User: The target is a NERD domain-containing protein from Flavobacterium, possibly a single domain of it: MIQSLREAFPNIEANCLKTITDKHTFVFEAETVLFVSSKESWHLHIENKSNAEFYFIQNDDCVMKKVKGGQCDYVICNNQDVFFTEVKVAKGNQANHRKDAYSQLENTFKYYSKLIDFDPYSLNAVVCFPSKRRIVSASKSTKRKEFKDAYKLNLIESNYISFE

The starting minibinder has 90 residues: SDEGRRERREKWRELLERLQALLAGGDREAAKAQFRRDLAEALDSFSEPPSDDQLRRVFEGVRVIIGEGDPDVPEMEREATARAAELRAQ

Where does it sit?

Reply: Every structure and outcome here comes from computed models of the complex, not from measurement. The target's site has a hydrophobic patch around F28, L34 and V36, alongside loops carrying the acidic E31 and D61. Binder helix 1 points arginines toward the acidic loops and rests L16 on target L34. Helix 3 meets target E31 with Q54, R57 and V58, and covers the patch with V64 and I65.

User: Taking that as the parent sequence, what does Q54R+G61V do to the binder?

Reply: It is predicted to be deleterious. In the parent, Q54 hydrogen-bonds to target E31, while G61 grazes target F28, A30 and L34. The new design has no reliable placement, so its contacts are unknown. Valine may crowd a spot where glycine lets the helix lie close, but neither swap is tested alone.

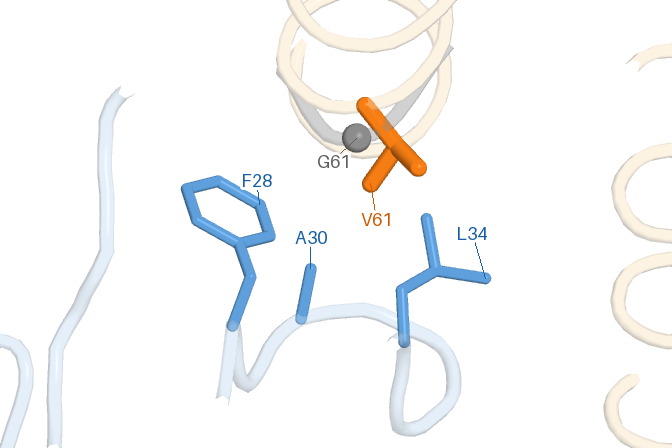
G61V beside target F28, A30 and L34, with the old side chain in gray, the new one in orange and target residues in blue. In every panel, a dashed line is a polar contact in that particular model; the text goes by what most predictions agree on, which may be fewer bonds.

User: What about Q20G+E60D?

Reply: The pair is predicted to be neutral, so the parent stays. Glycine gives up Q20's hydrogen bond to the backbone of target F35, and D60, like E60, only brushes target F28. Binder R5 also loses its salt bridge to target D61, and binder V64 its contact with target E40. These interactions seem dispensable here.

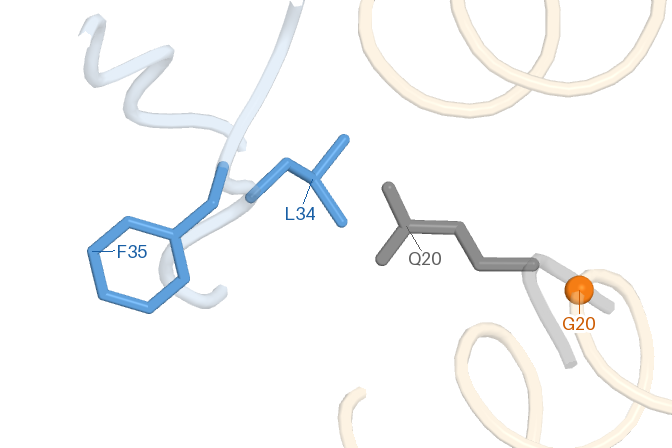
Q20G with target L34 and F35.

User: How does V64D fare?

Reply: It underperforms in silico by a wide margin. V64 nestles against target F28, V36 and E40, whereas the aspartate design cannot be placed with confidence. A carboxylate would probably pay to shed its water beside the hydrophobic residues, and be repelled by target E40.

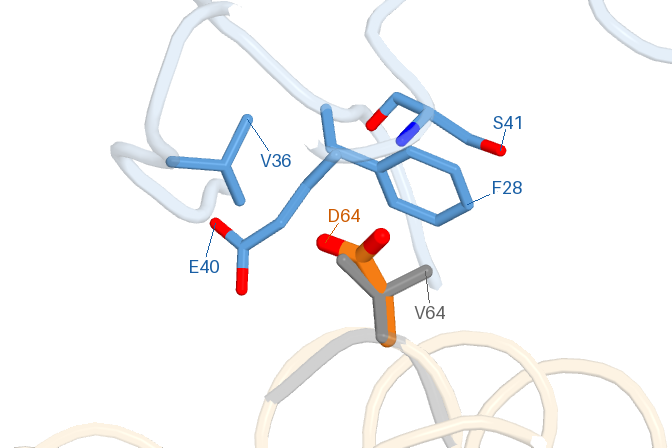
V64D laid onto the parent's pose, near target F28, V36, E40 and S41.

User: And R9D+R13W, on helix 1?

Reply: This design is expected to be a weaker binder. In the parent, R9 forms salt bridges with target E29, D60 and D61, while R13 lies against target T32 and hydrogen-bonds to target Q58. No dependable pose emerges after the swaps. Aspartate may be repelled by the acidic cluster, or tryptophan may fit poorly.

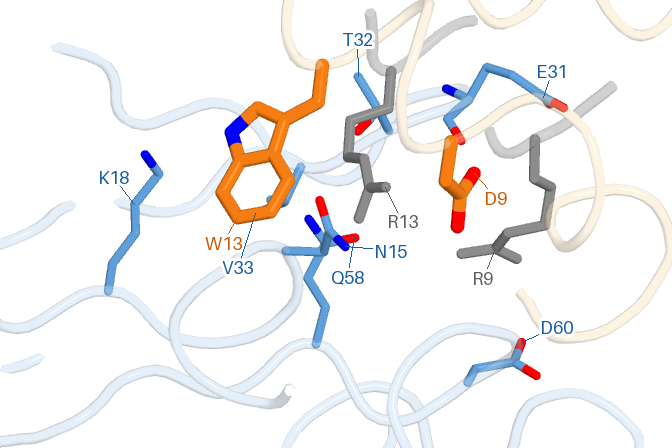
R9D+R13W among target N15, K18, E31, T32, V33, Q58 and D60.

User: What happens with Q54N+G61Y?

Reply: The prediction is strongly deleterious. Asparagine shortens the side chain that reaches target E31, and tyrosine adds a ring where glycine skims target F28, A30 and L34. The resulting pose is uncertain. A larger setback than with the valine design fits crowding at binder position 61, though the accompanying swap differs too.

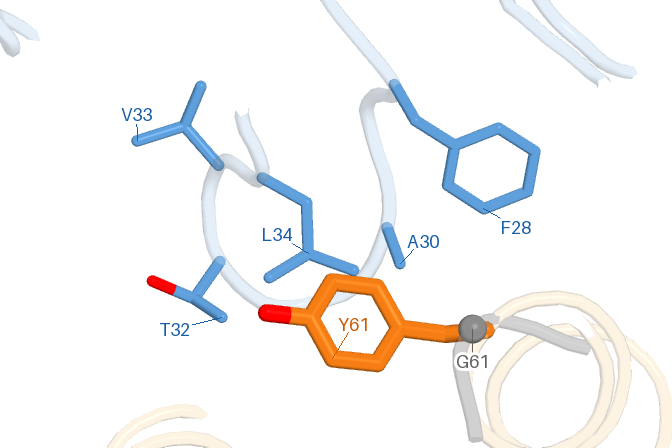
G61Y beside target F28, A30, T32, V33 and L34.

User: What does R9H do by itself?

Reply: It is predicted to be neutral and is not kept. Histidine gives up arginine's salt bridges, instead touching target T32, Q58 and D61. It also hydrogen-bonds to target Q58, while binder R13 stops doing so. Apparently position 9 can manage without a full positive charge, despite its acidic surroundings.

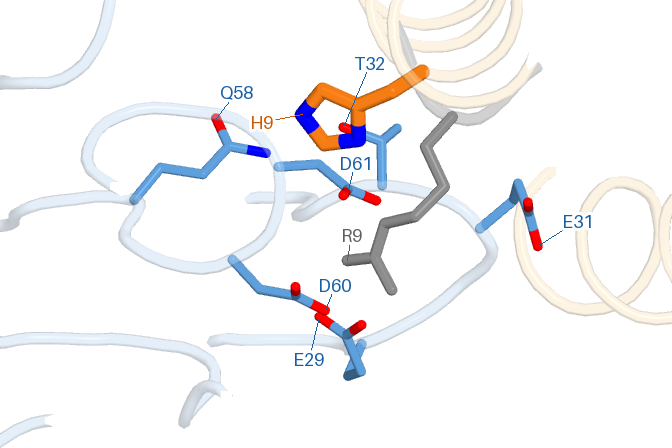
R9H with target E29, E31, T32, Q58, D60 and D61.

User: How about Q54I+V58Y?

Reply: In silico it performs on a par with the parent, which stays. I54 loses glutamine's hold on target E31, while Y58 rests against that glutamate as valine does. Binder R9 gains a salt bridge to target E31 as binder W12 loses contact with it, so gains and losses may cancel.

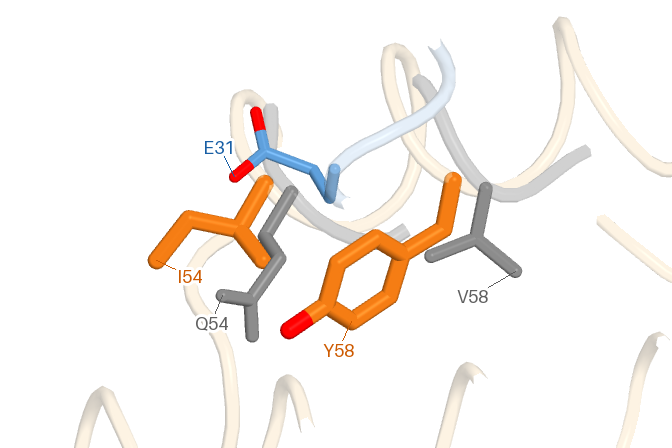
Q54I+V58Y around target E31.

User: What comes of R9P+R13K+R57K?

Reply: A weaker binder is expected. The parent's R9 and R13 reach the target's acidic cluster and T32, and its R57 pairs with target E31. No trustworthy pose shows what replaces those contacts. The lysines preserve charge with different reach and geometry, while proline could distort helix 1, making it a plausible but unproven cause.

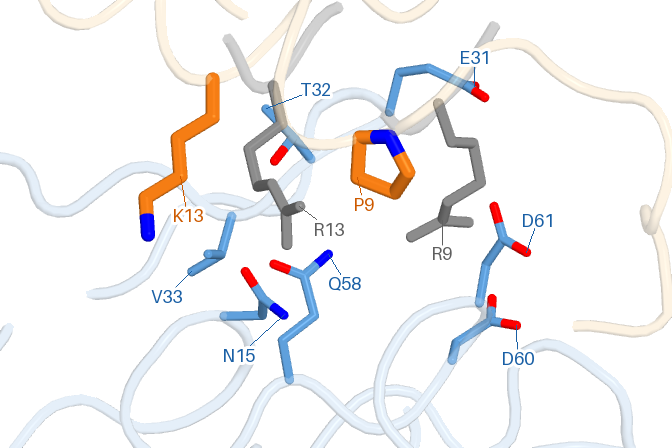
R9P+R13K near target N15, E31, T32, V33, Q58, D60 and D61.

User: And E60N+G61I?

Reply: This design underperforms in silico. Both original residues touch target F28 only lightly, and the variant finds no clear placement. Every design so far that enlarges G61 falls behind, each with another swap present. Glycine's sparse contacts may therefore reflect a tight fit with no room to fill.

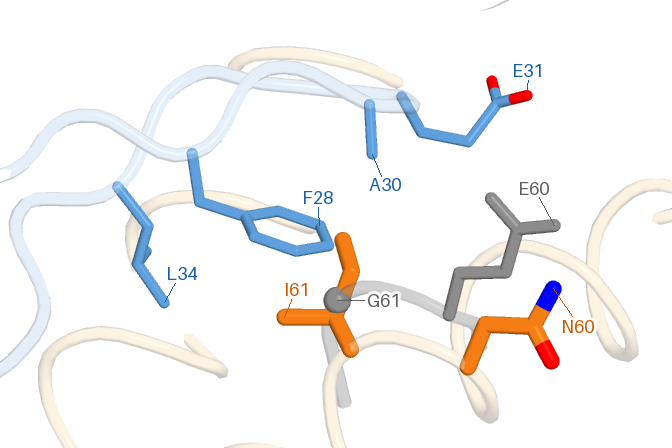
E60N+G61I beside target F28, A30, E31 and L34.

User: What is the effect of L16Y+I65S?

Reply: It is predicted to be deleterious. L16 and I65 meet target L34 from different helices, and with both replaced the binding mode is unresolved. Tyrosine may be too bulky, or serine too small and polar, to maintain that hydrophobic cluster.

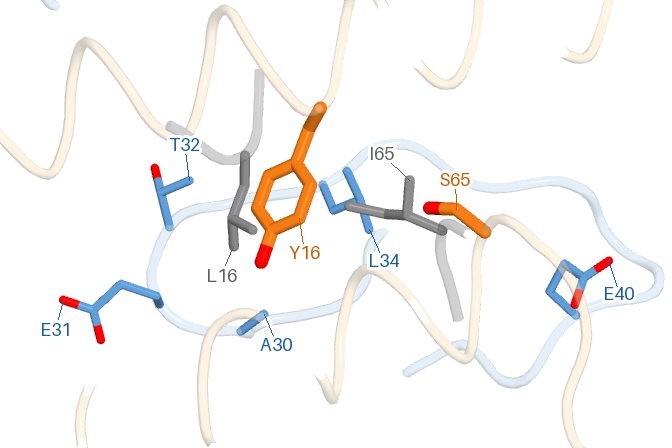
L16Y+I65S with target A30, E31, T32, L34 and E40.

User: How does R13W+R57I+V64T compare?

Reply: It is expected to bind more weakly than the parent sequence. The swaps replace R13's link to target Q58, remove the charge that pairs with target E31, and bring a hydroxyl to the position facing target F28 and V36. Any of these could matter, and the model is too uncertain to separate them.

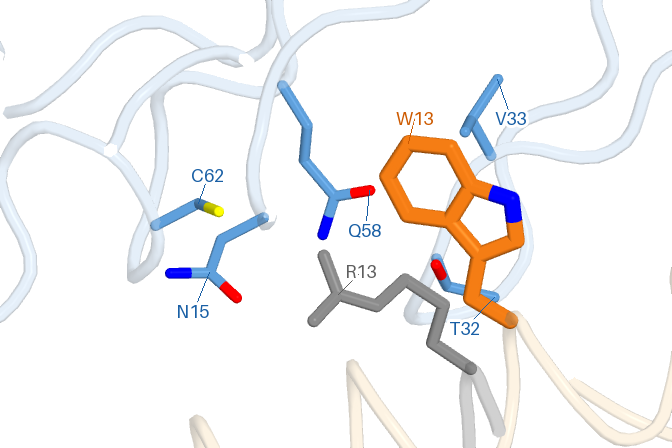
R13W near target N15, T32, V33, Q58 and C62.

User: What about R5K?

Reply: The predicted effect is neutral, leaving the parent in place. Arginine's salt bridge to target D61 goes, and lysine makes no lasting contact. Binder R9 also loses its hydrogen bond to the backbone of target E31. Again, the salt bridge from position 5 appears to contribute little.

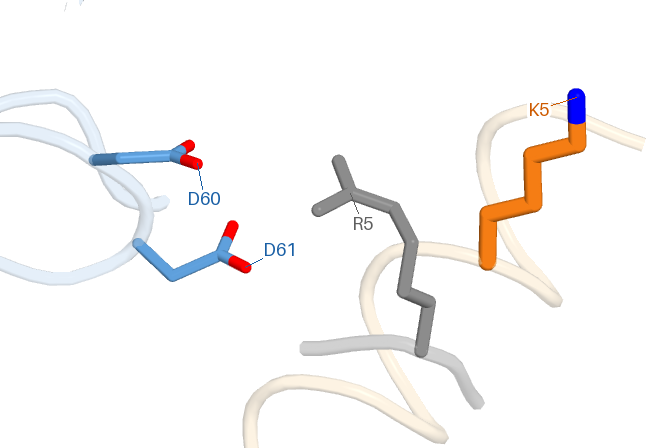
R5K with target D60 and D61.

User: And R9L+R57E+V64R?

Reply: A much weaker binder is expected. The variant has no credible pose, but the parent's contacts suggest reasons. R57E would turn attraction to target E31 into repulsion, V64R puts a long, charged chain against target F28 and V36, and R9L sets a hydrophobic group among acids. Their individual shares are unknown.

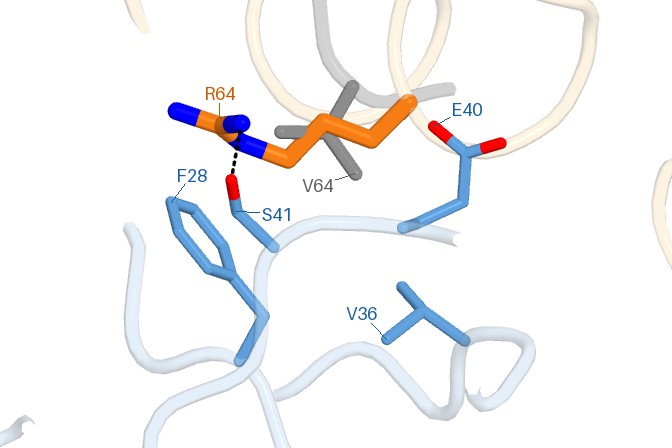
V64R beside target F28, V36, E40 and S41.

User: What does R9M+V64T give?

Reply: It underperforms in silico. Methionine offers none of R9's polar contacts with the acidic loops, and threonine keeps V64's shape while adding polarity beside target F28. The new contacts cannot be read reliably. Every replacement of V64 has come with a setback, which suggests that this position prefers a nonpolar side chain.

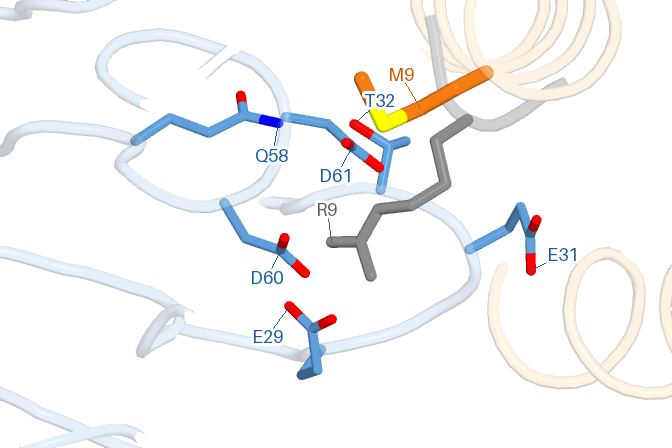
R9M among target E29, E31, T32, Q58, D60 and D61.

User: How does R9S+E10N+V58D turn out?

Reply: The combination is predicted to be deleterious. In the parent, R9 engages the acidic cluster, E10 just brushes target D61 and K65, and V58 leans on target E31. The variant's placement is doubtful. Aspartate at position 58 might repel that glutamate, although the other swaps may contribute.

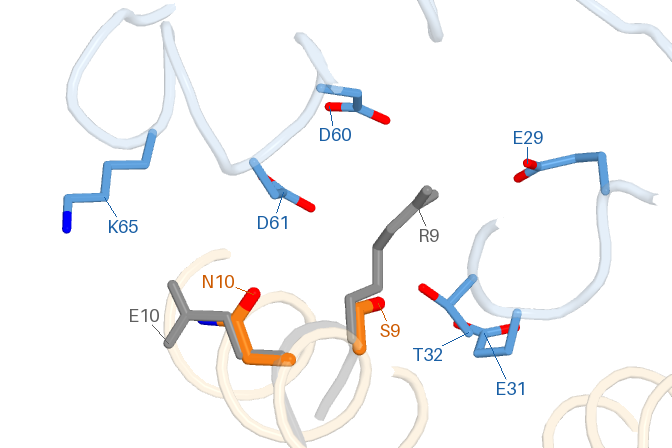
R9S+E10N laid onto the parent's pose, with target E29, E31, T32, D60, D61 and K65.

User: What about R9N+G69D?

Reply: This design outperforms the parent in silico and becomes the new parent sequence. N9 drops arginine's salt bridges and only grazes target E31 and D61, while loop position 69 makes no steady contact before or after. Binder R57 gains packing against target E31, but binder W12, R13 and V64 lose contacts with target E31, Q58 and V36, respectively. The contacts do not explain the gain, and neither swap can be credited alone.

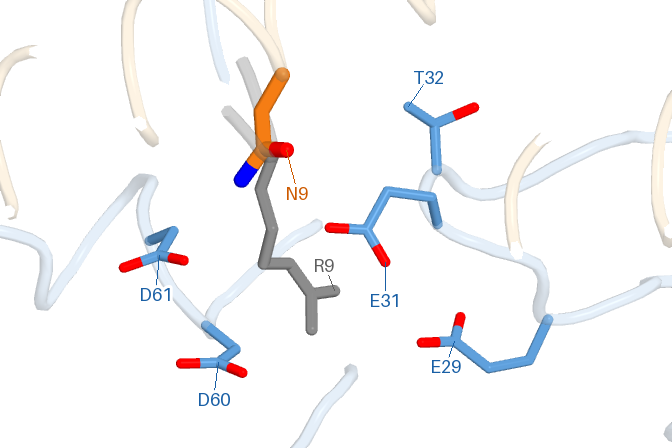
R9N with target E29, E31, T32, D60 and D61.

User: On that parent, what does L16I do?

Reply: It is predicted to be strongly beneficial and is carried forward. Isoleucine sits against target L34, as leucine does. Elsewhere, binder N9 now settles onto target E31 and T32, while binder I65 loses touch with target L34. Isoleucine branches closer to the backbone, so it may seat helix 1 differently while keeping the contact hydrophobic. The gain belongs to this swap, though that mechanism is an inference.

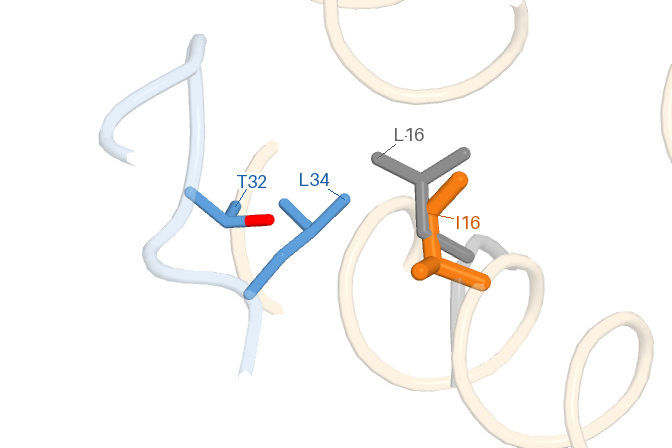
L16I beside target T32 and L34.

User: And W12Y+Q54E+V58F?

Reply: A stronger binder is expected, and the swaps are kept. Y12 lies against target E31, which W12 only skims in the parent, whereas F58 touches it less than valine does. E54 stays against that glutamate but trades a hydrogen bond for a nearby like charge, normally a cost. Binder I65 regains target L34. Improved packing may outweigh the repulsion, but no swap is isolated.

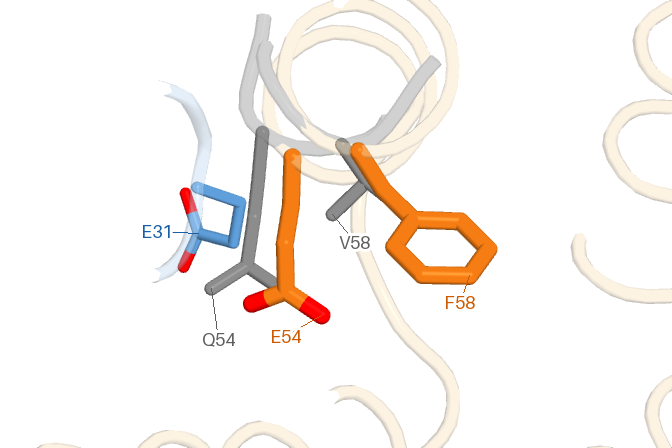
Q54E+V58F around target E31.

User: Which design is best overall?

Reply: The one carrying R9N+W12Y+L16I+Q54E+V58F+G69D, which far outperforms the start in silico and has a confidently modelled interface. Its sequence is: SDEGRRERNEKYRELIERLQALLAGGDREAAKAQFRRDLAEALDSFSEPPSDDELRRFFEGVRVIIGEDDPDVPEMEREATARAAELRAQ

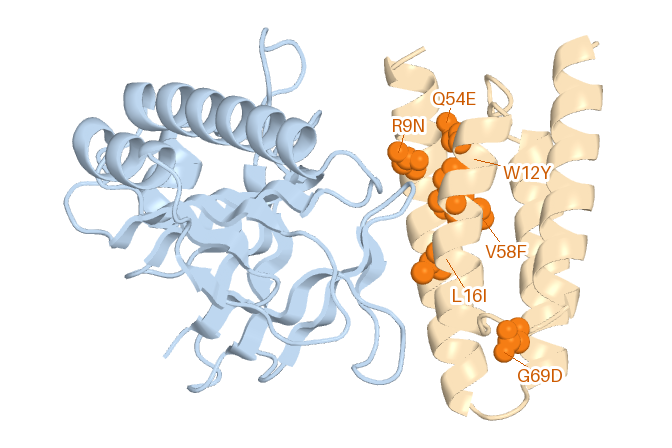
The whole final complex, with the target in pale blue, the binder in pale orange and side chains that differ from the start as orange spheres.

User: So what does this target want from a binder?

Reply: The predictions favor compact hydrophobic side chains over its nonpolar patch. In the best design, binder V64 rests on target F28 and S41, and I65 on target L34. Isoleucine at binder position 16, near that same leucine, gives the clearest single gain.

They also favor surrounding target E31. Binder R5 and R57 form salt bridges with it, R57 adds a backbone hydrogen bond, N9 hydrogen-bonds to it, and Y12 supplies aromatic packing. Around this core, binder R6 pairs with target D61, E68 hydrogen-bonds to target S41, and Q20 to the backbone of target F35, though that last bond looks dispensable in the starting design.

Position 9 accepts polar asparagine or histidine, so an acidic surface need not be met with arginine everywhere, and position 58 tolerates aromatic rings. The predictions argue most directly against aspartate at position 64. With less certainty, because the swaps come in combination, they also discourage other polar residues there, bulk in place of G61, proline in helix 1, and negative charge at binder positions 9, 57 and 58.